Recognition of a Sphingomonas gamma-glutamylcyclotransferase family protein by a nanobody

An aspartate, set in a short loop just ahead of a helix, places a negative charge on a surface otherwise rich in tyrosines and aliphatic side chains. This surface belongs to a gamma-glutamylcyclotransferase family protein from Sphingomonas, and the binder is a nanobody (VHH). All structures and binding effects described here are computed, not measured.

Target sequence, possibly one domain of the protein: MAAKSSRSNGSDLTDPPLRLFAYGTLRDPLVQQRLFGRDLAGKPDALTGYVLASILIGGAIYPILHPGGSGDRVAGTALAVTGNDLAAADAYEGDDYARIAVTLESGRGAFVYVAAGGRE

Starting nanobody: QVQLQESGGGLEQAGDSLRLSCAASGLTFSGYPVGWFRQAPGKEREFVAYISPSGSYTYYTNSVKGRFTISRDNAKNTVYLQMNSLKPEDTAVYYCARQATTDYYPNYIPFAYWGQGTQVTVSS

A model of the two together, with the target as the first chain:
């Protein structure tokens, strides 16, 4: 593997992308530039079975997901990411969030950040 | 250092509207989250509203949701708080603040740059 990835983000031509379902500040393109050094390709999608709640971190309120019922749905964006991007996102989200694997409403597999220590 | 200057506060009646402005000099709002906070006499400062760096995502404390709107004009280096349907419990000094630039950990990123505040008083 190259020490620094230089691949243009045409990953659906040659490489299957990892996906990250974003419902909060990771959707902001300026956050993406700061964390990942680029804008990420994304498609609208949704996650069922979760509810959107709030958490207080560092004096401000942020969105956070908790398990919900079958009628609950959270809209967001499925972002194309690399393993390095996930490592940066893990550090950005911190200890209040945990990353899990899910299947989105579209049928896409993706990772998502949810409340840490919560049961499914 | 840096200066954030709130303006637009005043005395209002319940049900009125008021628009606060926060202008920055010596630092930029563009690329950074900005928040509005408030402090009533004898109480701790509380979060009111948050706007993401591009302005595309906002959050509000429950007591102001549906009544207050945060917005930003990055070209003017200014952030606003539109306050509708004011209530006496909205009486406070309102502060704007910007998050620090060098920390990627949301749990540890303080709002590091603060204005002097603007008084909003709402009479019944």
């Amino acid at each position: 593997m190259a020490a620094k990835s230089s691949r243009s983000n045409g990953s659906d031509l040659t490489d299957p992308p990892l996906r990250l379902f974003a419902y909060g500040t990771l959707r902001d393109p300026l956050v993406q530039q700061r964390l990942f050094g680029r804008d990420l390709a994304g498609k609208p999608d949704a996650l069922t079975g979760y509810v959107l709640a709030s958490i207080l971190i560092g004096g401000a309120i942020y969105p956070i997901l908790h398990p919900g019922g079958s009628g609950d749905r959270v809209a967001g964006t499925a972002l194309a990411v690399t393993g390095n991007d996930l490592a940066a996102a893990d550090a950005y989200e911190g200890d209040d969030y945990a990353r899990i694997a899910v299947t989105l409403e579209s049928g896409r597999g993706a990772f998502v950040y949810v409340a840490a220590g919560g049961r499914e | 250092q840096v200066q954030l200057q709130e303006s637009g506060g005043g005395l209002e009646q319940a049900g009125d509207s008021l628009r606060l402005s926060c202008a920055a000099s010596g630092l930029t709002f563009s690329g950074y989250p900005v928040g509005w906070f408030r402090q009533a006499p004898g109480k701790e400062r509380e979060f009111v509203a948050y706007i993401s760096p591009s302005g595309s995502y906002t959050y509000y404390t429950n007591s102001v949701k549906g009544r207050f709107t945060i917005s930003r004009d990055n070209a003017k280096n200014t952030v606003y708080l539109q306050m509708n349907s004011l209530k006496p419990e909205d009486t406070a000094v309102y502060y704007c603040a910007r998050q620090a630039t060098t920390d990627y950990y949301p749990n540890y990123i303080p709002f590091a740059y603060w204005g002097q505040g603007t008084q909003v008083t709402v009479s019944s």

Residues are numbered sequentially along each chain, not by an antibody scheme. In the starting complex, the binder's CDR2 lies across the target's aspartate, D28, and its helical neighbors P29, L30 and V31. CDR3 reaches target residues I57, Y62 and Y92, while framework phenylalanines cover the stretch from G59 to I61. A script chooses the edits, all in the binder, and each mutant is compared with the baseline, the best design so far.

1. S30N puts a larger amide in place of a CDR1 serine that has no steady contact with the target. The predicted effect on binding, judged against the baseline, is a reduction. The mutant cannot be placed on the target with confidence, and the serine stays. With no direct interaction to lose, the contacts do not explain this result.

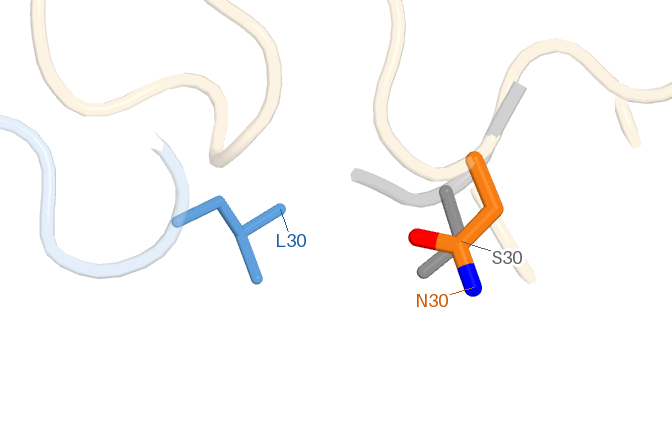
S30N beside target L30, with the old side chain gray, the new one orange and the target's residues blue. Throughout, dashed lines are the polar contacts of just the one model drawn; some don't hold up in repeat predictions, and the text doesn't count them.

2. G55R+Y104F changes a CDR2 glycine that grazes target D28 and a CDR3 tyrosine that grazes target R34. Engineered into the baseline, the pair is predicted to loosen binding. No reliable pose emerges, and neither edit is kept. Arginine near an aspartate might seem attractive, but loops often depend on backbone angles that only glycine adopts easily. That cost cannot be separated here from the loss of the tyrosine hydroxyl.

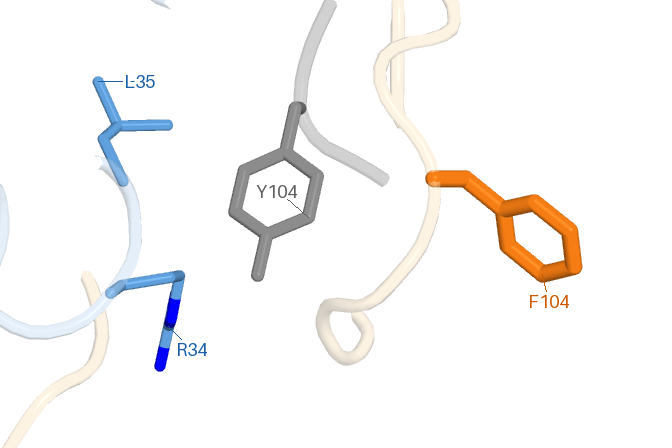
Y104F near target R34 and L35, with the mutant laid onto the earlier design's pose.

3. S52G removes a CDR2 side chain that rests against target D28 and hydrogen-bonds to it. When introduced into this binder, the edit improves predicted binding, and the mutant becomes the baseline. The glycine only brushes D28. Binder Y57 gains contact with target T25, while binder S54 loses contact with P29. The loop may settle a little differently without the serine, although these shifts do not clearly account for the gain.

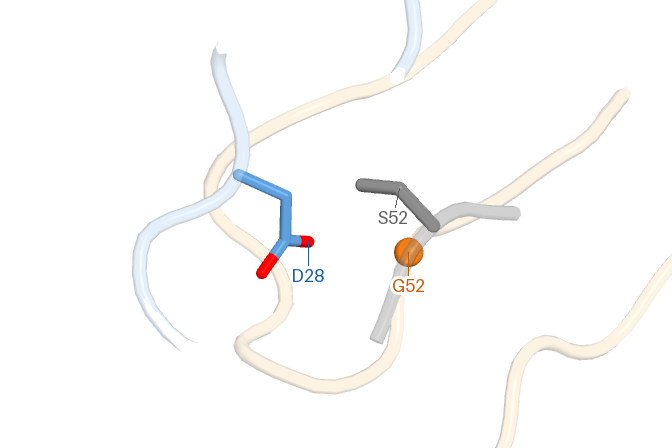
S52G beside target D28.

4. P53Y replaces the CDR2 proline that nestles against target D28, L30 and V31. The model suggests that this edit leaves affinity far lower than before. The mutant has no dependable pose and is set aside. Proline offers a compact nonpolar ring and restrains the backbone. Tyrosine gives up that restraint and is probably too large to sit so close to the start of the target helix.

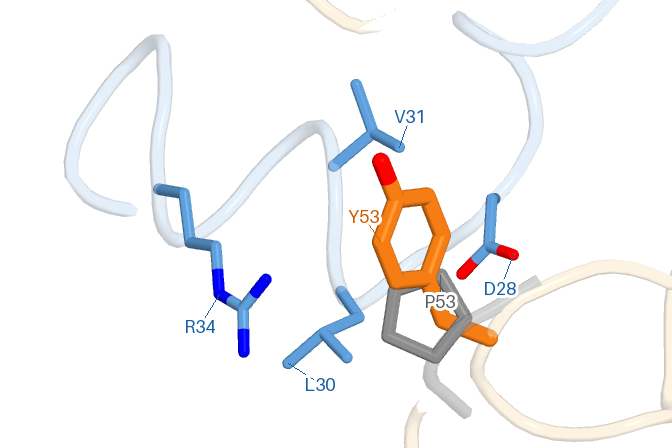
P53Y among target D28, L30, V31 and R34.

5. Y104N exchanges a CDR3 ring, which in the current baseline leans on target Y92, for a small amide. The computed effect on binding is about neutral, so the baseline is unchanged. The asparagine makes only glancing contact with Y92, and binder Y57 loses contact with D28. The aromatic contact at position 104 appears to contribute little.

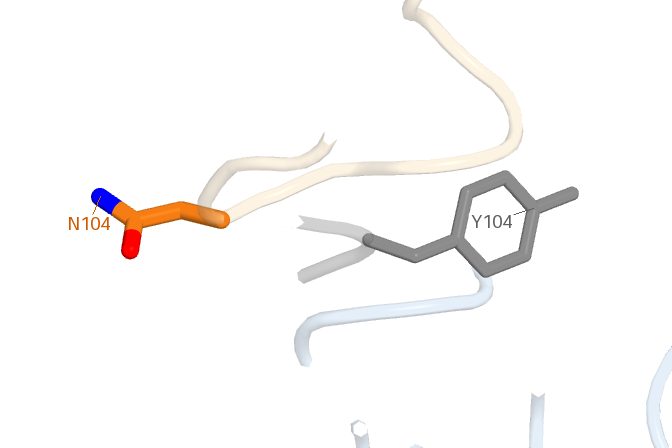
Y104N, with the old binder laid onto the new pose and no target residue close enough to be drawn.

6. P53N puts a polar amide where the proline meets target D28, L30 and V31. Engineered into the baseline, it is expected to loosen binding greatly. No trustworthy complex is obtained, and the proline is retained. Asparagine is much smaller than tyrosine, so bulk alone is an unlikely explanation. Both replacements lack proline's backbone constraint, and an amide is a poor partner for leucine and valine.

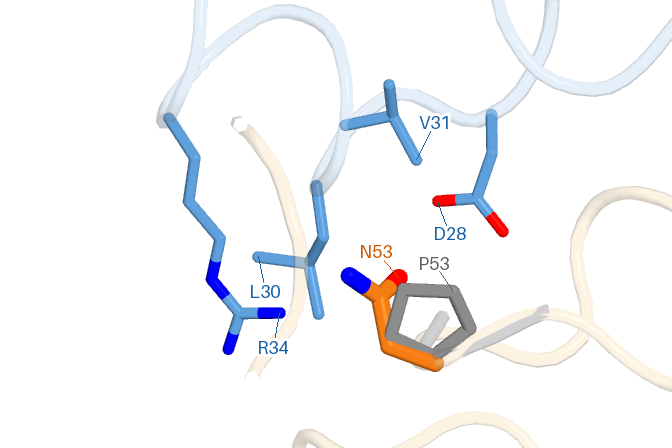
P53N near target D28, L30, V31 and R34, with the mutant laid onto the earlier design's pose.

7. A100P+Y104N alters two CDR3 residues: an alanine with no steady target contact, and the tyrosine lying against target Y92. Introduced together, the edits improve predicted binding, and both are carried forward. Neither new residue touches the target consistently. Elsewhere, binder N107 gains a hydrogen bond to Y92, and binder Y57 trades contact with D28 for P63. Binder Y108 loses contact with G94 and a hydrogen bond to the backbone of D96. Since Y104N alone is about neutral on the same baseline, the gain probably comes from the proline, alone or in concert with the asparagine, perhaps through a stiffer CDR3.

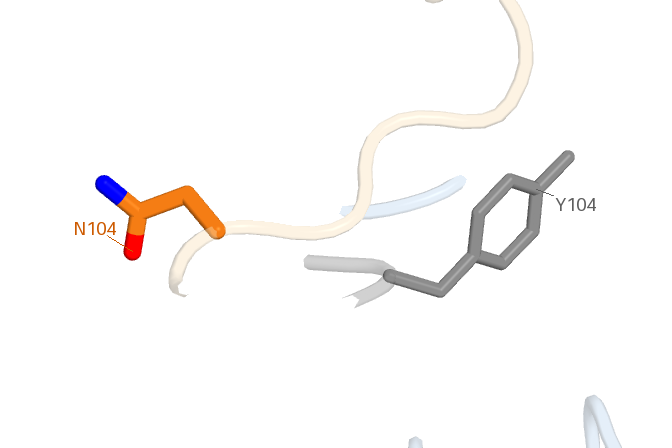
The Y104N edit of the pair, with the old binder laid onto the new pose and no target residue within drawing range.

8. G52S returns the original serine to a position where glycine just skims target D28. The model suggests that the edit leaves affinity higher than before, and the mutant becomes the baseline. The serine again lies against D28 and hydrogen-bonds to it. Binder S54 recovers its contact with P29, F47 reaches G59, and Y57 moves from G24, T25 and P63 to D28. A hydroxyl suits a carboxylate, yet the opposite edit was favored in mutant 3. The two backgrounds differ by A100P+Y104N, so the value of this bond seems to depend on how CDR3 seats the binder.

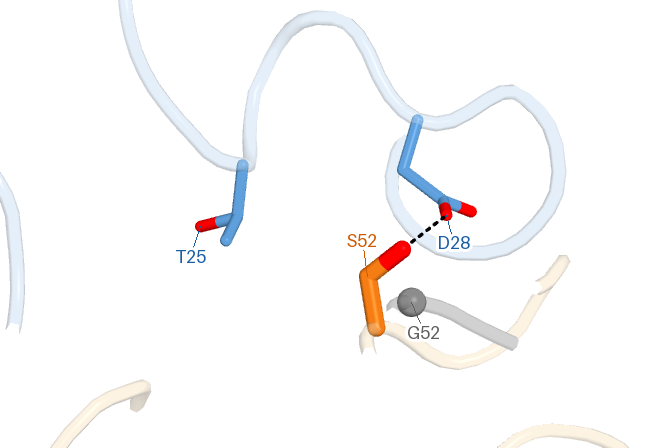
G52S with target T25 and D28.

9. S54P replaces a CDR2 serine that hydrogen-bonds to target D28 through both backbone and side chain, and also touches P29 and L30. Its predicted effect on binding is a large reduction. The model finds no convincing pose, and the edit is dropped. Proline has neither a hydroxyl nor a backbone NH to donate to the carboxylate, which is the likely reason. A second consecutive proline could also distort the loop.

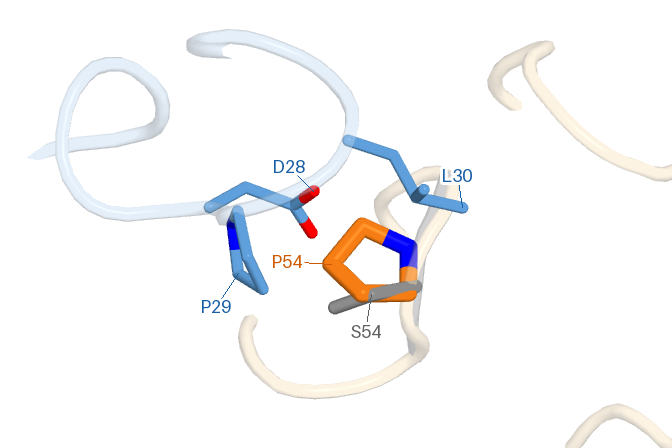
S54P near target D28, P29 and L30, with the mutant laid onto the earlier design's pose.

10. Y59F+N107D edits both CDR2 and CDR3. Binder Y59 lies against target T25, I61, Y62 and P63. Binder N107 rests on target Y92, with side-chain and backbone-to-backbone hydrogen bonds to it, and its backbone also bonds to Y62. Engineered into the baseline, the pair sharply loosens modelled binding and is not kept. The phenylalanine retains only T25 and P63, and the aspartate scarcely reaches Y92. Binder Y108 gains contact with Y92, and F37 replaces F47 against G59. A new negative charge near target E93 may dislodge CDR3, but the missing hydroxyl at position 59 could also contribute.

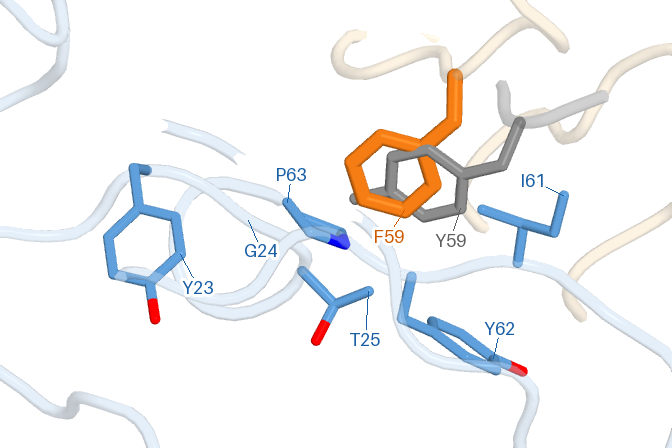
The Y59F edit of the pair, among target Y23, G24, T25, I61, Y62 and P63.

11. P53S places a small hydroxyl side chain at the proline's contact with target D28, L30 and V31. When introduced into this binder, it severely impairs predicted binding. The pose is uncertain, and the baseline stands. Large, medium and small replacements have now fared alike, which points to something particular to proline. Its ring probably fits the nonpolar patch while holding the flanking residues toward D28.

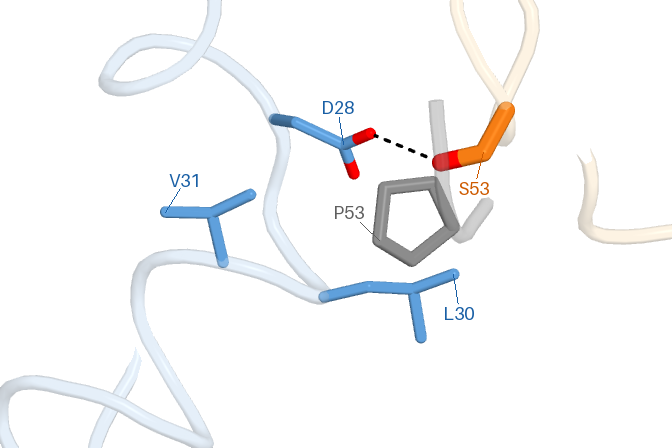
P53S beside target D28, L30 and V31.

12. N107A trims to a methyl group the asparagine that hydrogen-bonds to target Y92 and, through its backbone, to Y62. The model suggests that affinity is higher than before, and this mutant becomes the baseline. The alanine still sits against Y92 and keeps the backbone-to-backbone bond, although the other hydrogen bonds disappear. Binder F47 loses contact with G59, and Y59 with I61. The main-chain pairing, absent with aspartate in mutant 10, seems to matter more than the amide. A methyl group may preserve it at less cost in shedding water.

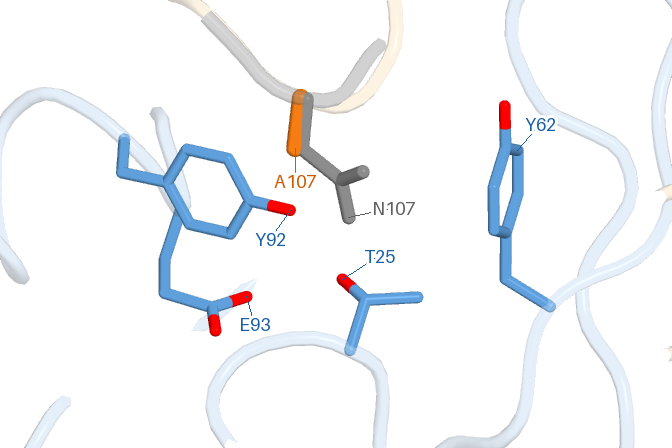
N107A among target T25, Y62, Y92 and E93.

13. S52R+F111M replaces the serine bonded to target D28 and a CDR3 phenylalanine that covers target A60. The computed effect on binding is a large reduction. No credible pose results, and both edits are discarded. Position 52 has accommodated glycine and serine, so arginine may be too long despite its complementary charge. Methionine also removes a flat, rigid contact, and either edit could be responsible.

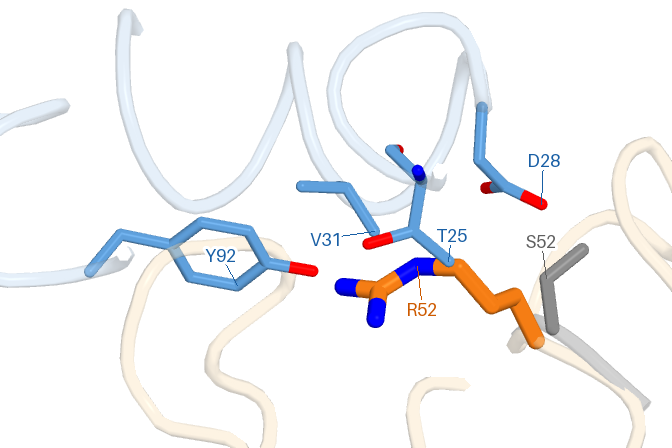
The S52R edit of the pair, near target T25, D28, V31 and Y92, with the mutant laid onto the earlier design's pose.

14. G31V+Y59I introduces two beta-branched residues. The CDR1 glycine lightly touches target L30 and R34, while the CDR2 tyrosine spans T25, Y62 and P63. Engineered into the baseline, the pair is predicted to loosen binding greatly. The binder can no longer be positioned reliably, and neither edit is kept. Valine may crowd the target helix, and isoleucine lacks the ring's reach. Both mutants lacking Y59 fare poorly, but each carries a second edit, so the tyrosine's importance remains unproven.

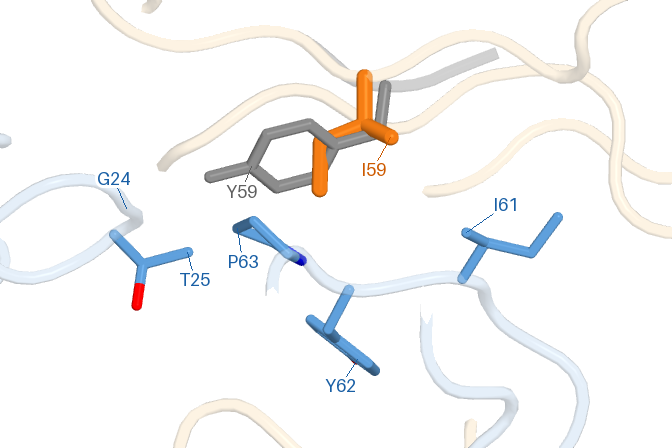
The Y59I edit of the pair, among target G24, T25, I61, Y62 and P63.

15. Y108V shortens a CDR3 tyrosine that lies among target I57, Y62, E93 and Y97 and hydrogen-bonds to E93. When introduced into this binder, the edit strongly impairs predicted binding, and the tyrosine stays. Valine touches only I57. Binder P53 also loses contact with D28, while F37 gains contact with G59. The tyrosine probably serves as an anchor, filling a partly aromatic pocket with its ring and satisfying the glutamate with a hydroxyl, neither of which valine can do.

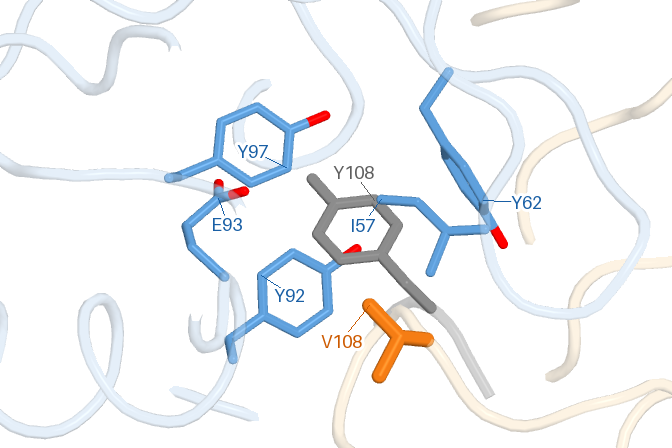
Y108V among target I57, Y62, Y92, E93 and Y97.

The best design overall is mutant 12, which differs from the start by A100P+Y104N+N107A, all in CDR3, and has its original S52 restored. Its predicted binding is far better than that of the starting nanobody, and its interface is modelled with confidence.

Final nanobody: QVQLQESGGGLEQAGDSLRLSCAASGLTFSGYPVGWFRQAPGKEREFVAYISPSGSYTYYTNSVKGRFTISRDNAKNTVYLQMNSLKPEDTAVYYCARQPTTDNYPAYIPFAYWGQGTQVTVSS

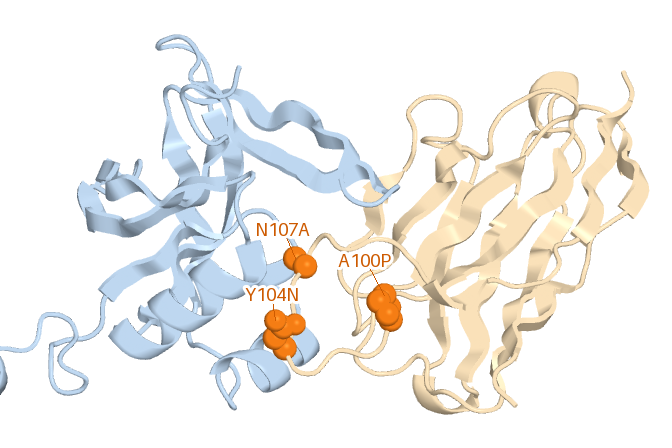
The whole final complex, with the target pale blue, the binder pale orange and the side chains that differ from the start as orange spheres.

The predictions favor a binder that holds this target in two places. Around target D28, CDR2 needs proline at position 53 against L30 and V31, and a small hydrogen-bond donor such as serine at 54. Position 52 does best small, with serine preferred in the final background. Around target Y92, the predictions favor alanine at binder position 107, paired backbone to backbone, and tyrosine at 108, reaching I57, Y62, Y97 and E93. Proline at 100 with asparagine at 104 appears to support this arrangement without steady contact.

Binder F47, Y50, Y57, Y59, Y105 and F111 supply further aromatic surface, and Q99 hydrogen-bonds to target Y62, although none of these is tested alone. The clearest edits to avoid are replacements of P53, proline at 54 and a short aliphatic residue at 108; asparagine at 30 is also disfavored. On the weaker evidence of paired edits, the predictions argue against arginine at 52 or 55, a negative charge at 107, added bulk at 31, and giving up Y59 or F111.